# A helical minibinder against Bll4268

The target is the Bll4268 protein from Bradyrhizobium.

Target sequence: MSTDRRVGQRRIAQAGAAYAKEKHLESKISLEEMMGKIEGEIDANDGIYPYNEGKLTVDELLRRAGKSPAYLQKKTPKIEALKYEVNAWIKRVKGQIASGAPSVRREVNSRVKVANKQIDEIRQNYHEAELQLTRVMAELADATRKIGELEKRNTELLKQLAGKTVVSLKPEQRK

Starting binder sequence: MKALDRIKAALDRIEAVLDRLEARVEEGLRRSDGEIRAEYEELEQIHKRNTAMLAQLREELAEARARWERLVS

This is the structural model for those sequences.
């Protein structure tokens, strides 16, 4: 009986440890997949990282992998090792970008500048649209209020006409 | 009548502005690299907000026009 409880407790602990190990592995694989995707994007864009103003950082990698900014700040041996690998990878990729010819470096800077301008223009376009939508909302509310006023007046006029008909059907005698 | 004509003109102006704003919001989507918009949560939230405002205003405009039509009839 006591041995059965201890075996059950060990099985539960082993299941919990296996789950935690599996979840850590899934997160590591997800991060490594994003690292590979970023390498492919830089290669496809002639040595340019096409996001985040061309800046490849740990925070940018985490953002794209769907991880919190704090993900690599834990002080466990597994996380410290992963953080070291990520930092080494970033240093290597940045070194590859920086080693290009001067004309390649100018092209990289130009493409980042264009991408940033496009993002700012899209943001400005949405902001301006929102301002106009707010104005339209006020105009529509005013038009709706005026419609309500006319509806009230129309109902009152119809009540007045019905009252005159009733008064007309009840003649009063005066002498 | 003159008041009803002014209201109709206001509703027509509002509709024309909404048509232009809808085209502007759709241009924002078209100009976005789908990857850029997906990568930047801020742009996605702004787009959703503008689209929701457009949909709401379209419904309110349709209701106001129906009420206006009942007054004219």
């Amino acid at each position: 009986m006591s041995t059965d409880r201890r075996v059950g407790q060990r099985r539960i602990a082993q299941a919990g440890a296996a789950y935690a190990k599996e979840k850590h592995l899934e997160s590591k694989i997800s991060l490594e997949e994003m690292m590979g995707k970023i390498e492919g994007e830089i290669d496809a864009n002639d040595g340019i990282y096409p996001y985040n103003e061309g800046k490849l950082t740990v925070d940018e990698l985490l953002r794209r992998a769907g991880k919190s900014p704090a993900y690599l700040q834990k002080k466990t041996p597994k996380i410290e090792a992963l953080k070291y690998e990520v930092n080494a990878w970033i240093k290597r990729v940045k070194g590859q970008i920086a080693s290009g010819a001067p004309s390649v470096r100018r092209e990289v800077n130009s493409r980042v500048k264009v991408a940033n301008k496009q993002i700012d223009e899209i943001r400005q376009n949405y902001h301006e649209a929102e301002l106009q939508l707010t104005r339209v909302m006020a105009e529509l509310a005013d038009a709706t209020r005026k419609i309500g006023e006319l509806e009230k007046r129309n109902t009152e006029l119809l009540k007045q006409l019905a009252g005159k008909t009733v008064v007309s059907l009840k003649p009063e005698q005066r002498k | 009548m003159k008041a009803l004509d002014r209201i109709k003109a206001a509703l027509d102006r509002i509709e024309a502005v909404l048509d232009r704003l809808e085209a502007r919001v759709e241009e924002g989507l078209r100009r976005s690299d789908g990857e850029i918009r997906a990568e930047y949560e801020e742009l996605e939230q702004i787009h959703k907000r503008n689209t929701a405002m457009l949909a709401q205003l379209r419904e309110e405009l349709a209701e106001a026009r129906a009420r206006w039509e009942r007054l004219v009839s």

All structures and outcomes below are computed predictions, and none has been tested by experiment.

## The two ends of the contact surface

In step 1 the binder receives I36E and E60R, and its predicted binding appears enhanced. Near the start of the binder's second helix, I36 rests against target I119, whereas glutamate finds no steady partner. Binder R37 and E39 take over at I119, and R37 also hydrogen-bonds to target N116. Farther down the helix, E60 only grazes target L140, and arginine brushes M137 and A141 as well. The benefit may come from this rearrangement, though neither substitution can be credited alone. Both are carried forward, and this design becomes the parent.

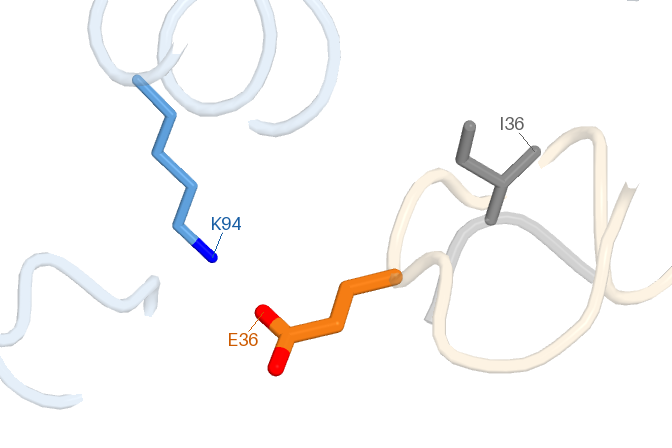
I36E near target K94, with the old binder laid onto the new pose; in close-ups the old side chain is gray, the new one orange and target residues blue. Dashes in these pictures mark polar contacts in a single prediction; only those that persist from model to model count as bonds in the text.

Step 2 combines I14V with R60E, which I'd call a heavy loser for predicted binding. On the binder's first helix, valine keeps the isoleucine's contacts with target E139 and L140 and adds V136. Glutamate at 60 gives up the light touch on target M137 and A141, and binder L57 leaves target L133. These small changes hardly explain so large a fall. The parent stays.

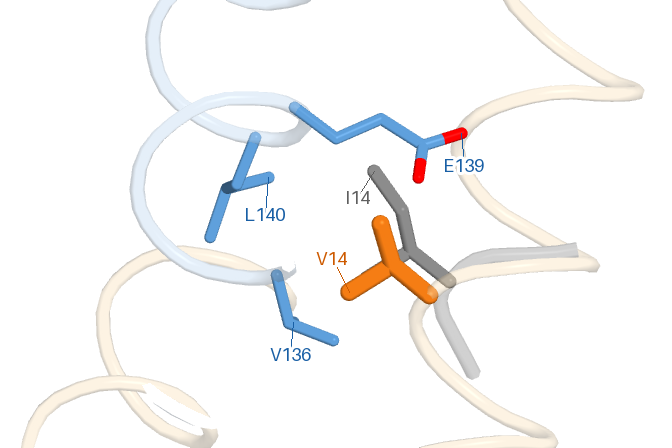
I14V with target V136, E139 and L140.

In step 3, the modelled interaction of the A38S and E39D variant roughly keeps the strength of the parent. Binder position 38 has no steady partner as either alanine or serine, and aspartate at 39 lies against target I119 as glutamate does. With the contacts preserved there is little to gain or lose, and the pair is not kept.

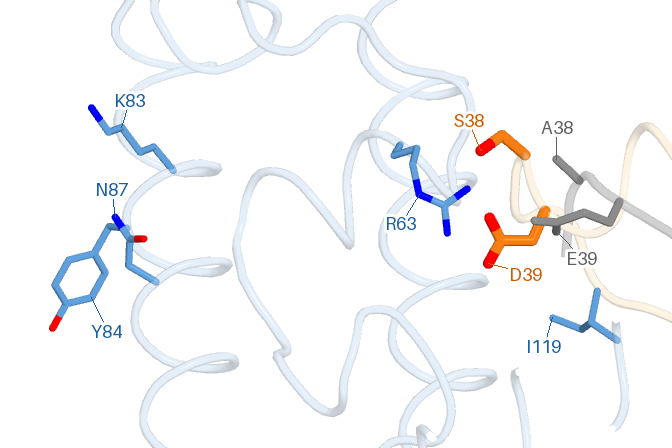
A38S and E39D with target R63, K83, Y84, N87 and I119.

Should E42K and L61F be made, as in step 4, recognition of the target is expected to deteriorate sharply. Binder E42 forms a salt bridge with target R123; lysine, which shares the arginine's charge, makes no steady contact. Phenylalanine at 61 meets target L140 just as leucine does. Charge reversal is a plausible cause, but the bulk of the ring could also matter. Both are discarded.

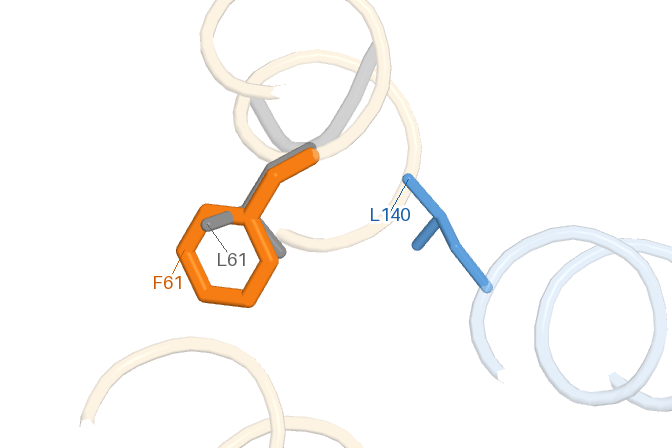
L61F with target L140.

## The surface around target Y126

Under Y40L and H47G in step 5, predicted affinity goes down steeply. Leucine at 40 preserves the tyrosine's contact with target I119. Binder H47, however, lies against target Y126, which glycine scarcely reaches, and binder N50 loses its hydrogen bond to the Y126 backbone. Glycine both removes a packing surface and tends to loosen a helix, making it the likelier culprit. New contacts from binder G28 and R37 evidently do not compensate, and the parent stands.

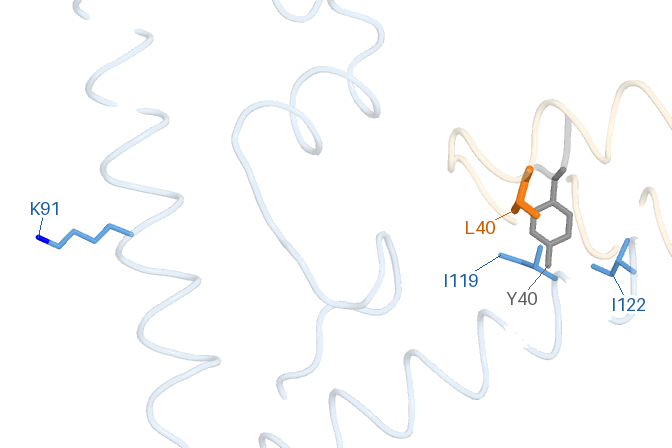
Y40L with target K91, I119 and I122.

In the presence of H47D and R60Q, step 6, modelled binding appears diminished. Aspartate keeps the histidine's contact with target Y126 and adds a hydrogen bond. Glutamine at 60 grazes only target L140, and elsewhere binder R31 loses its salt bridge with target E121. Both replacements of R60 accompany a decline, which hints that arginine is useful there, although neither comes alone. This variant is also set aside.

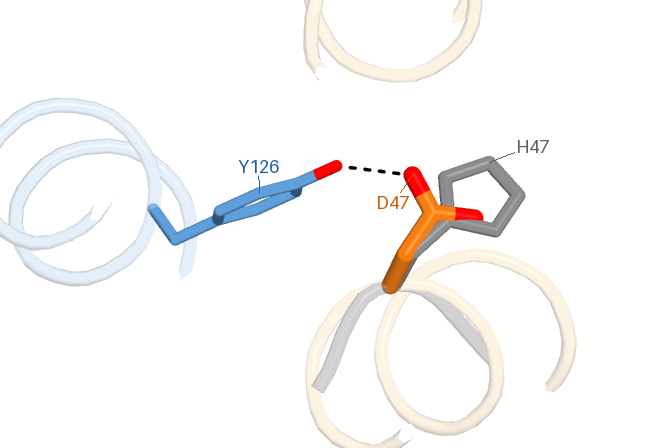
H47D with target Y126, the old binder laid onto the new pose.

Step 7 pairs I14V with E42Q, and I'd call it a loser for predicted binding. Valine again touches target V136, E139 and L140. Neutral glutamine cannot form the salt bridge with target R123 and only brushes it. Binder N50 also releases the backbone of target Y126, and binder L57 leaves L133. The cost may be spread across these losses, and the parent is retained.

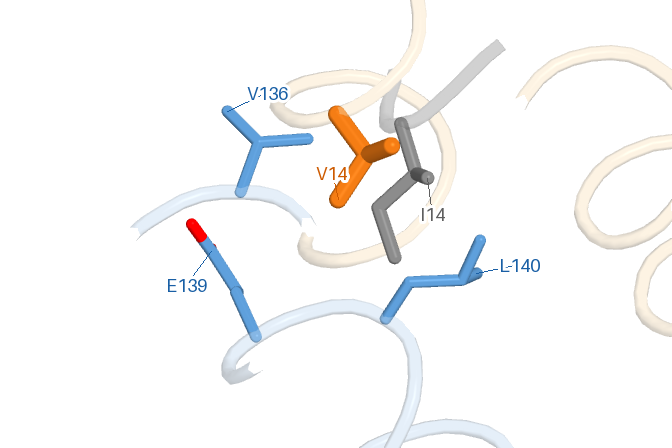
I14V beside target V136, E139 and L140.

In step 8, the interaction computed for the K8E and N50Q variant gains strength over the parent. Binder position 8 has no steady target contact before or after. At 50, asparagine hydrogen-bonds to the backbone of target Y126 and rests on L133. Glutamine, longer by a methylene group, does both and also reaches target E130, lying against it and forming a hydrogen bond.

The pose shifts too. Binder I7 moves from target K146 and I147 to the E139 and L140 region, binder M1 settles on A143 and I147, and binder I14 now faces Q132 and L133. The reach of glutamine is an attractive explanation, but it cannot be separated from K8E or from the shift. Both substitutions pass into the new parent.

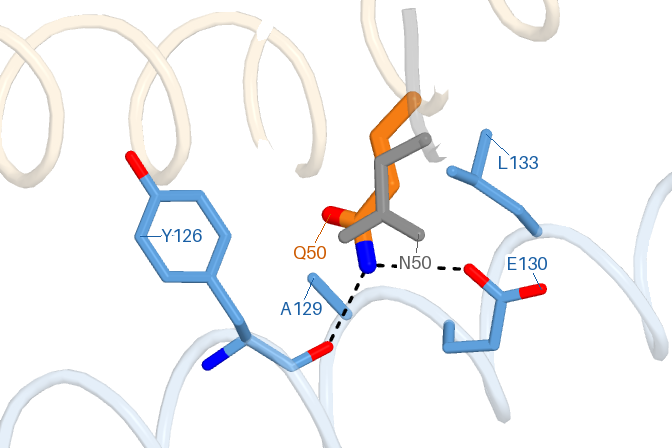
N50Q with target Y126, A129, E130 and L133.

## The polar rim and aromatic contacts

Should E39P and R49A be made in step 9, predicted recognition continues essentially unaltered. In this parent, binder E39 pairs with target R123 and binder R49 with target E130. Both salt bridges disappear, as does the hydrogen bond from binder Q50 to E130, while proline still rests on target I119. These polar links appear dispensable, perhaps because water competes well for charged groups. The parent is unchanged.

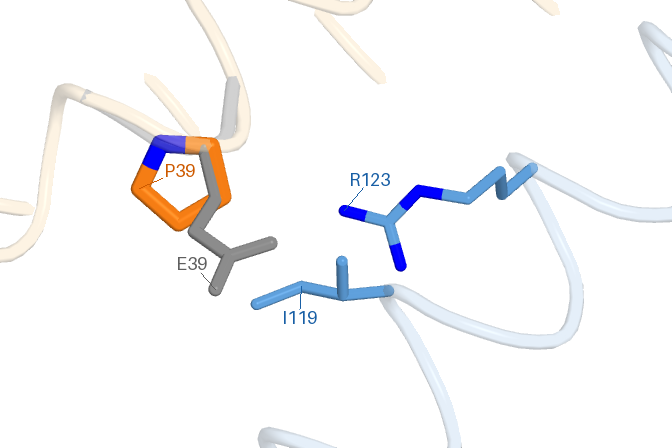
E39P with target I119 and R123, the old binder laid onto the new pose.

Under E22W and H47R in step 10, modelled affinity holds steady. Tryptophan at 22 only skims target Y126, like the glutamate before it, so its large ring adds little. Arginine at 47 loses the hydrogen bond that histidine now makes to Y126 but still lies against that residue, suggesting that packing is enough. Neither is adopted.

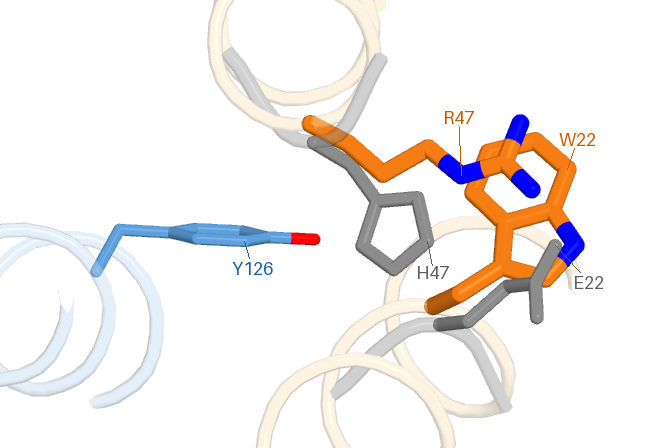
H47R and E22W with target Y126.

In the presence of L18V and E39D, step 11, predicted binding appears unaffected. Binder L18 leans on target Y126, while the shorter valine only brushes Y126 and A129. Aspartate at 39 stays on target I119 but gives up the salt bridge to R123. Other binder residues around Y126 may cushion the loss at 18. The parent remains.

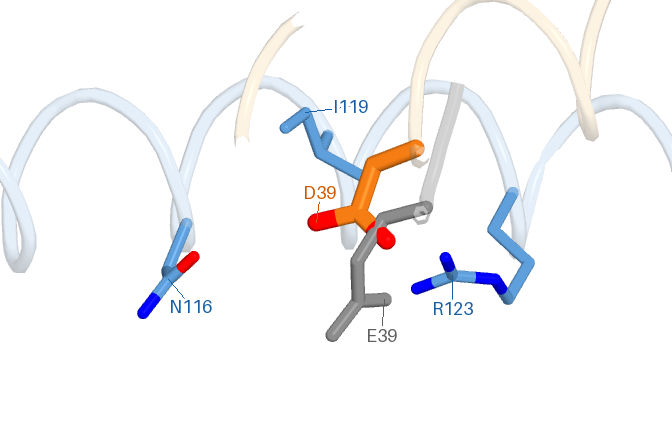
E39D with target N116, I119 and R123.

## The face of the first helix

I'd call I7V with I14M, step 12, neutral for predicted binding. Valine at 7 keeps the isoleucine's contacts with target E139 and L140. Methionine at 14 retains target Q132 and L133 and extends to A129, while binder L21 and L54 slip from target I122 and L133, respectively. These sites seem to accept nonpolar side chains of different shapes. Neither substitution is carried forward.

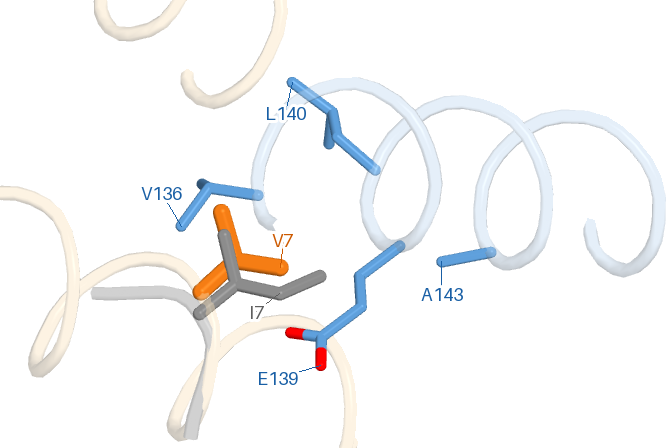
I7V with target V136, E139, L140 and A143.

In step 13, the I14V and E36Q variant keeps about the computed strength of the parent. Valine holds target L133 but lets go of Q132. Glutamine at 36 settles against target I119, which glutamate only grazes. Valine at 14 is therefore not always accompanied by a penalty; its earlier appearances involve another pose and other partner substitutions. The parent stays.

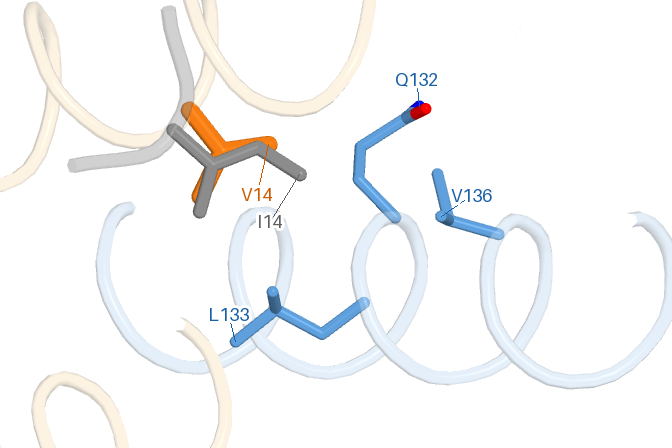
I14V with target Q132, L133 and V136.

Should R24N and E42W be made in step 14, recognition is predicted to continue much as before. Asparagine at 24 stays against target I122 but lacks the arginine's salt bridge to E121. Tryptophan at 42 loses the bridge to target R123 and finds no steady partner. That bridge is thus not essential in this pose, which cautions against blaming its loss alone for steps 4 and 7. The pair is not retained.

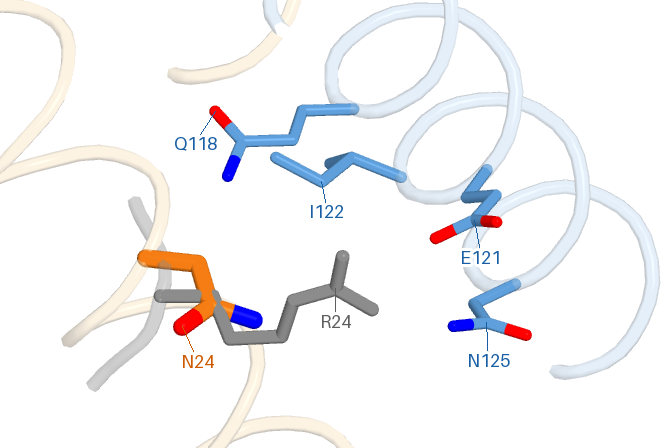
R24N with target Q118, E121, I122 and N125.

## The target helix from I119 to M137

Under Y40L and M53W in step 15, predicted affinity holds about level. Leucine again covers target I119 in place of tyrosine, supporting the suspicion that glycine is the problem in step 5. Tryptophan at 53 keeps the methionine's contacts with target L133 and M137 and adds T134, but binder R49 and Q50 lose their polar links to target E130. Gains and losses may cancel, and the parent is kept.

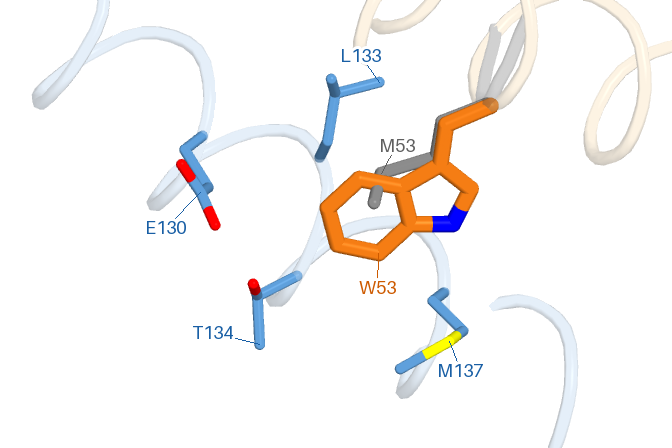
M53W with target E130, L133, T134 and M137, the old binder laid onto the new pose.

In the presence of H47D and Q50N, step 16, computed binding appears diminished. Aspartate preserves both the packing and the hydrogen bond with target Y126. Asparagine keeps only target L133, losing E130 and the Y126 backbone. Since the hydrogen bond to E130 is lost without penalty in steps 9 and 15, the backbone bond may matter more. Aspartate, which forms helices poorly and also features in step 6, may share the blame. Both are discarded.

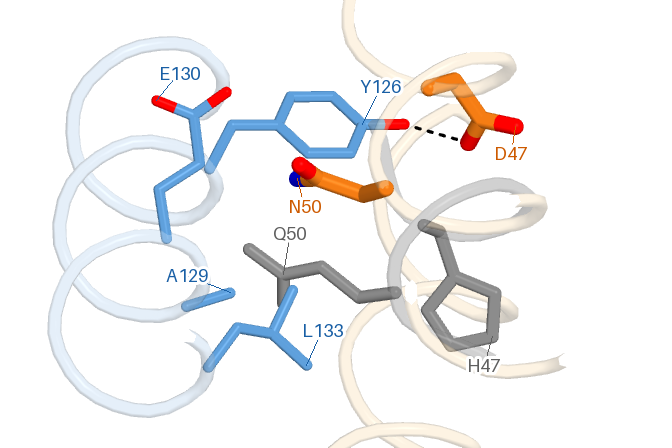
Q50N and H47D with target Y126, A129, E130 and L133, the old binder laid onto the new pose.

I'd call V25M with H47L, step 17, neutral for modelled binding. Methionine at 25 keeps the valine's contact with target Y126 and reaches I122 as well. Leucine at 47 lies against Y126 without the histidine's hydrogen bond, again suggesting that covering the tyrosine matters more than bonding to its side chain. The parent stands.

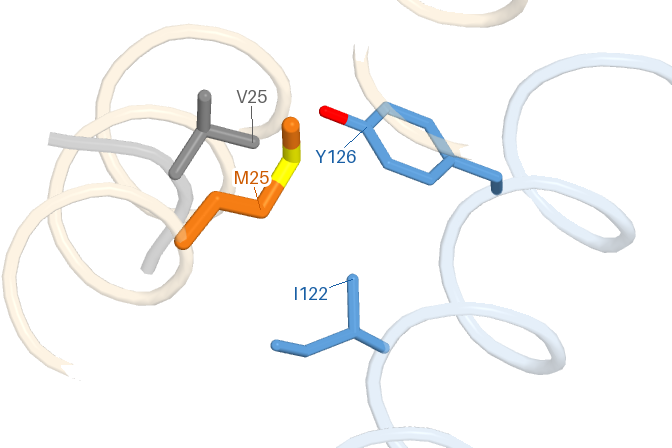
V25M with target I122 and Y126.

## What the target asks of a binder

The best design overall comes from step 8 and carries K8E, I36E, N50Q and E60R. It is predicted to bind far better than the starting design, with a confidently modelled interface.

Final binder sequence: MKALDRIEAALDRIEAVLDRLEARVEEGLRRSDGEERAEYEELEQIHKRQTAMLAQLRERLAEARARWERLVS

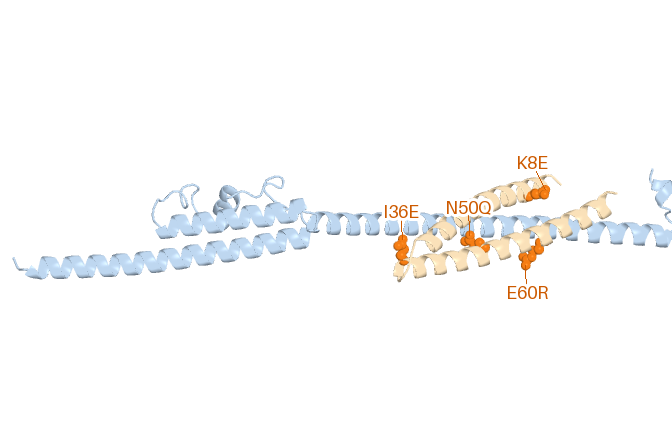
The whole final complex, with the target pale blue, the binder pale orange and side chains that differ from the start as orange spheres.

The predictions favor two helices that cover a long, largely nonpolar stripe on the target. Binder Y40 covers target I119, and binder L18, L21, V25, L43, I46 and H47 surround target Y126. Binder I14, M53, L54 and L57 meet target L133 and M137, while binder I7, L11 and L61 meet V136 and L140. At the far end, binder M1, W68 and L71 cover target I147 and L150. Several of these contacts are never varied, but binder positions 7, 14, 18, 25, 40 and 53 tolerate other nonpolar residues in the final pose.

At binder position 47, the predictions favor a side chain large enough to lie against target Y126, with histidine, arginine and leucine all serving. At 50 they favor glutamine, which reaches the Y126 backbone and E130. Arginine at 60 is worth keeping, although its light contacts do not explain why. The salt bridges from binder positions 24, 39, 42 and 49 complement the target's charges but appear dispensable in the final pose.

The choices to avoid are glycine or aspartate at 47, a return to asparagine at 50, glutamate or glutamine at 60, and the combinations of E42K with L61F and E42Q with I14V. Each warning rests on paired substitutions, so the share of any single residue remains an inference.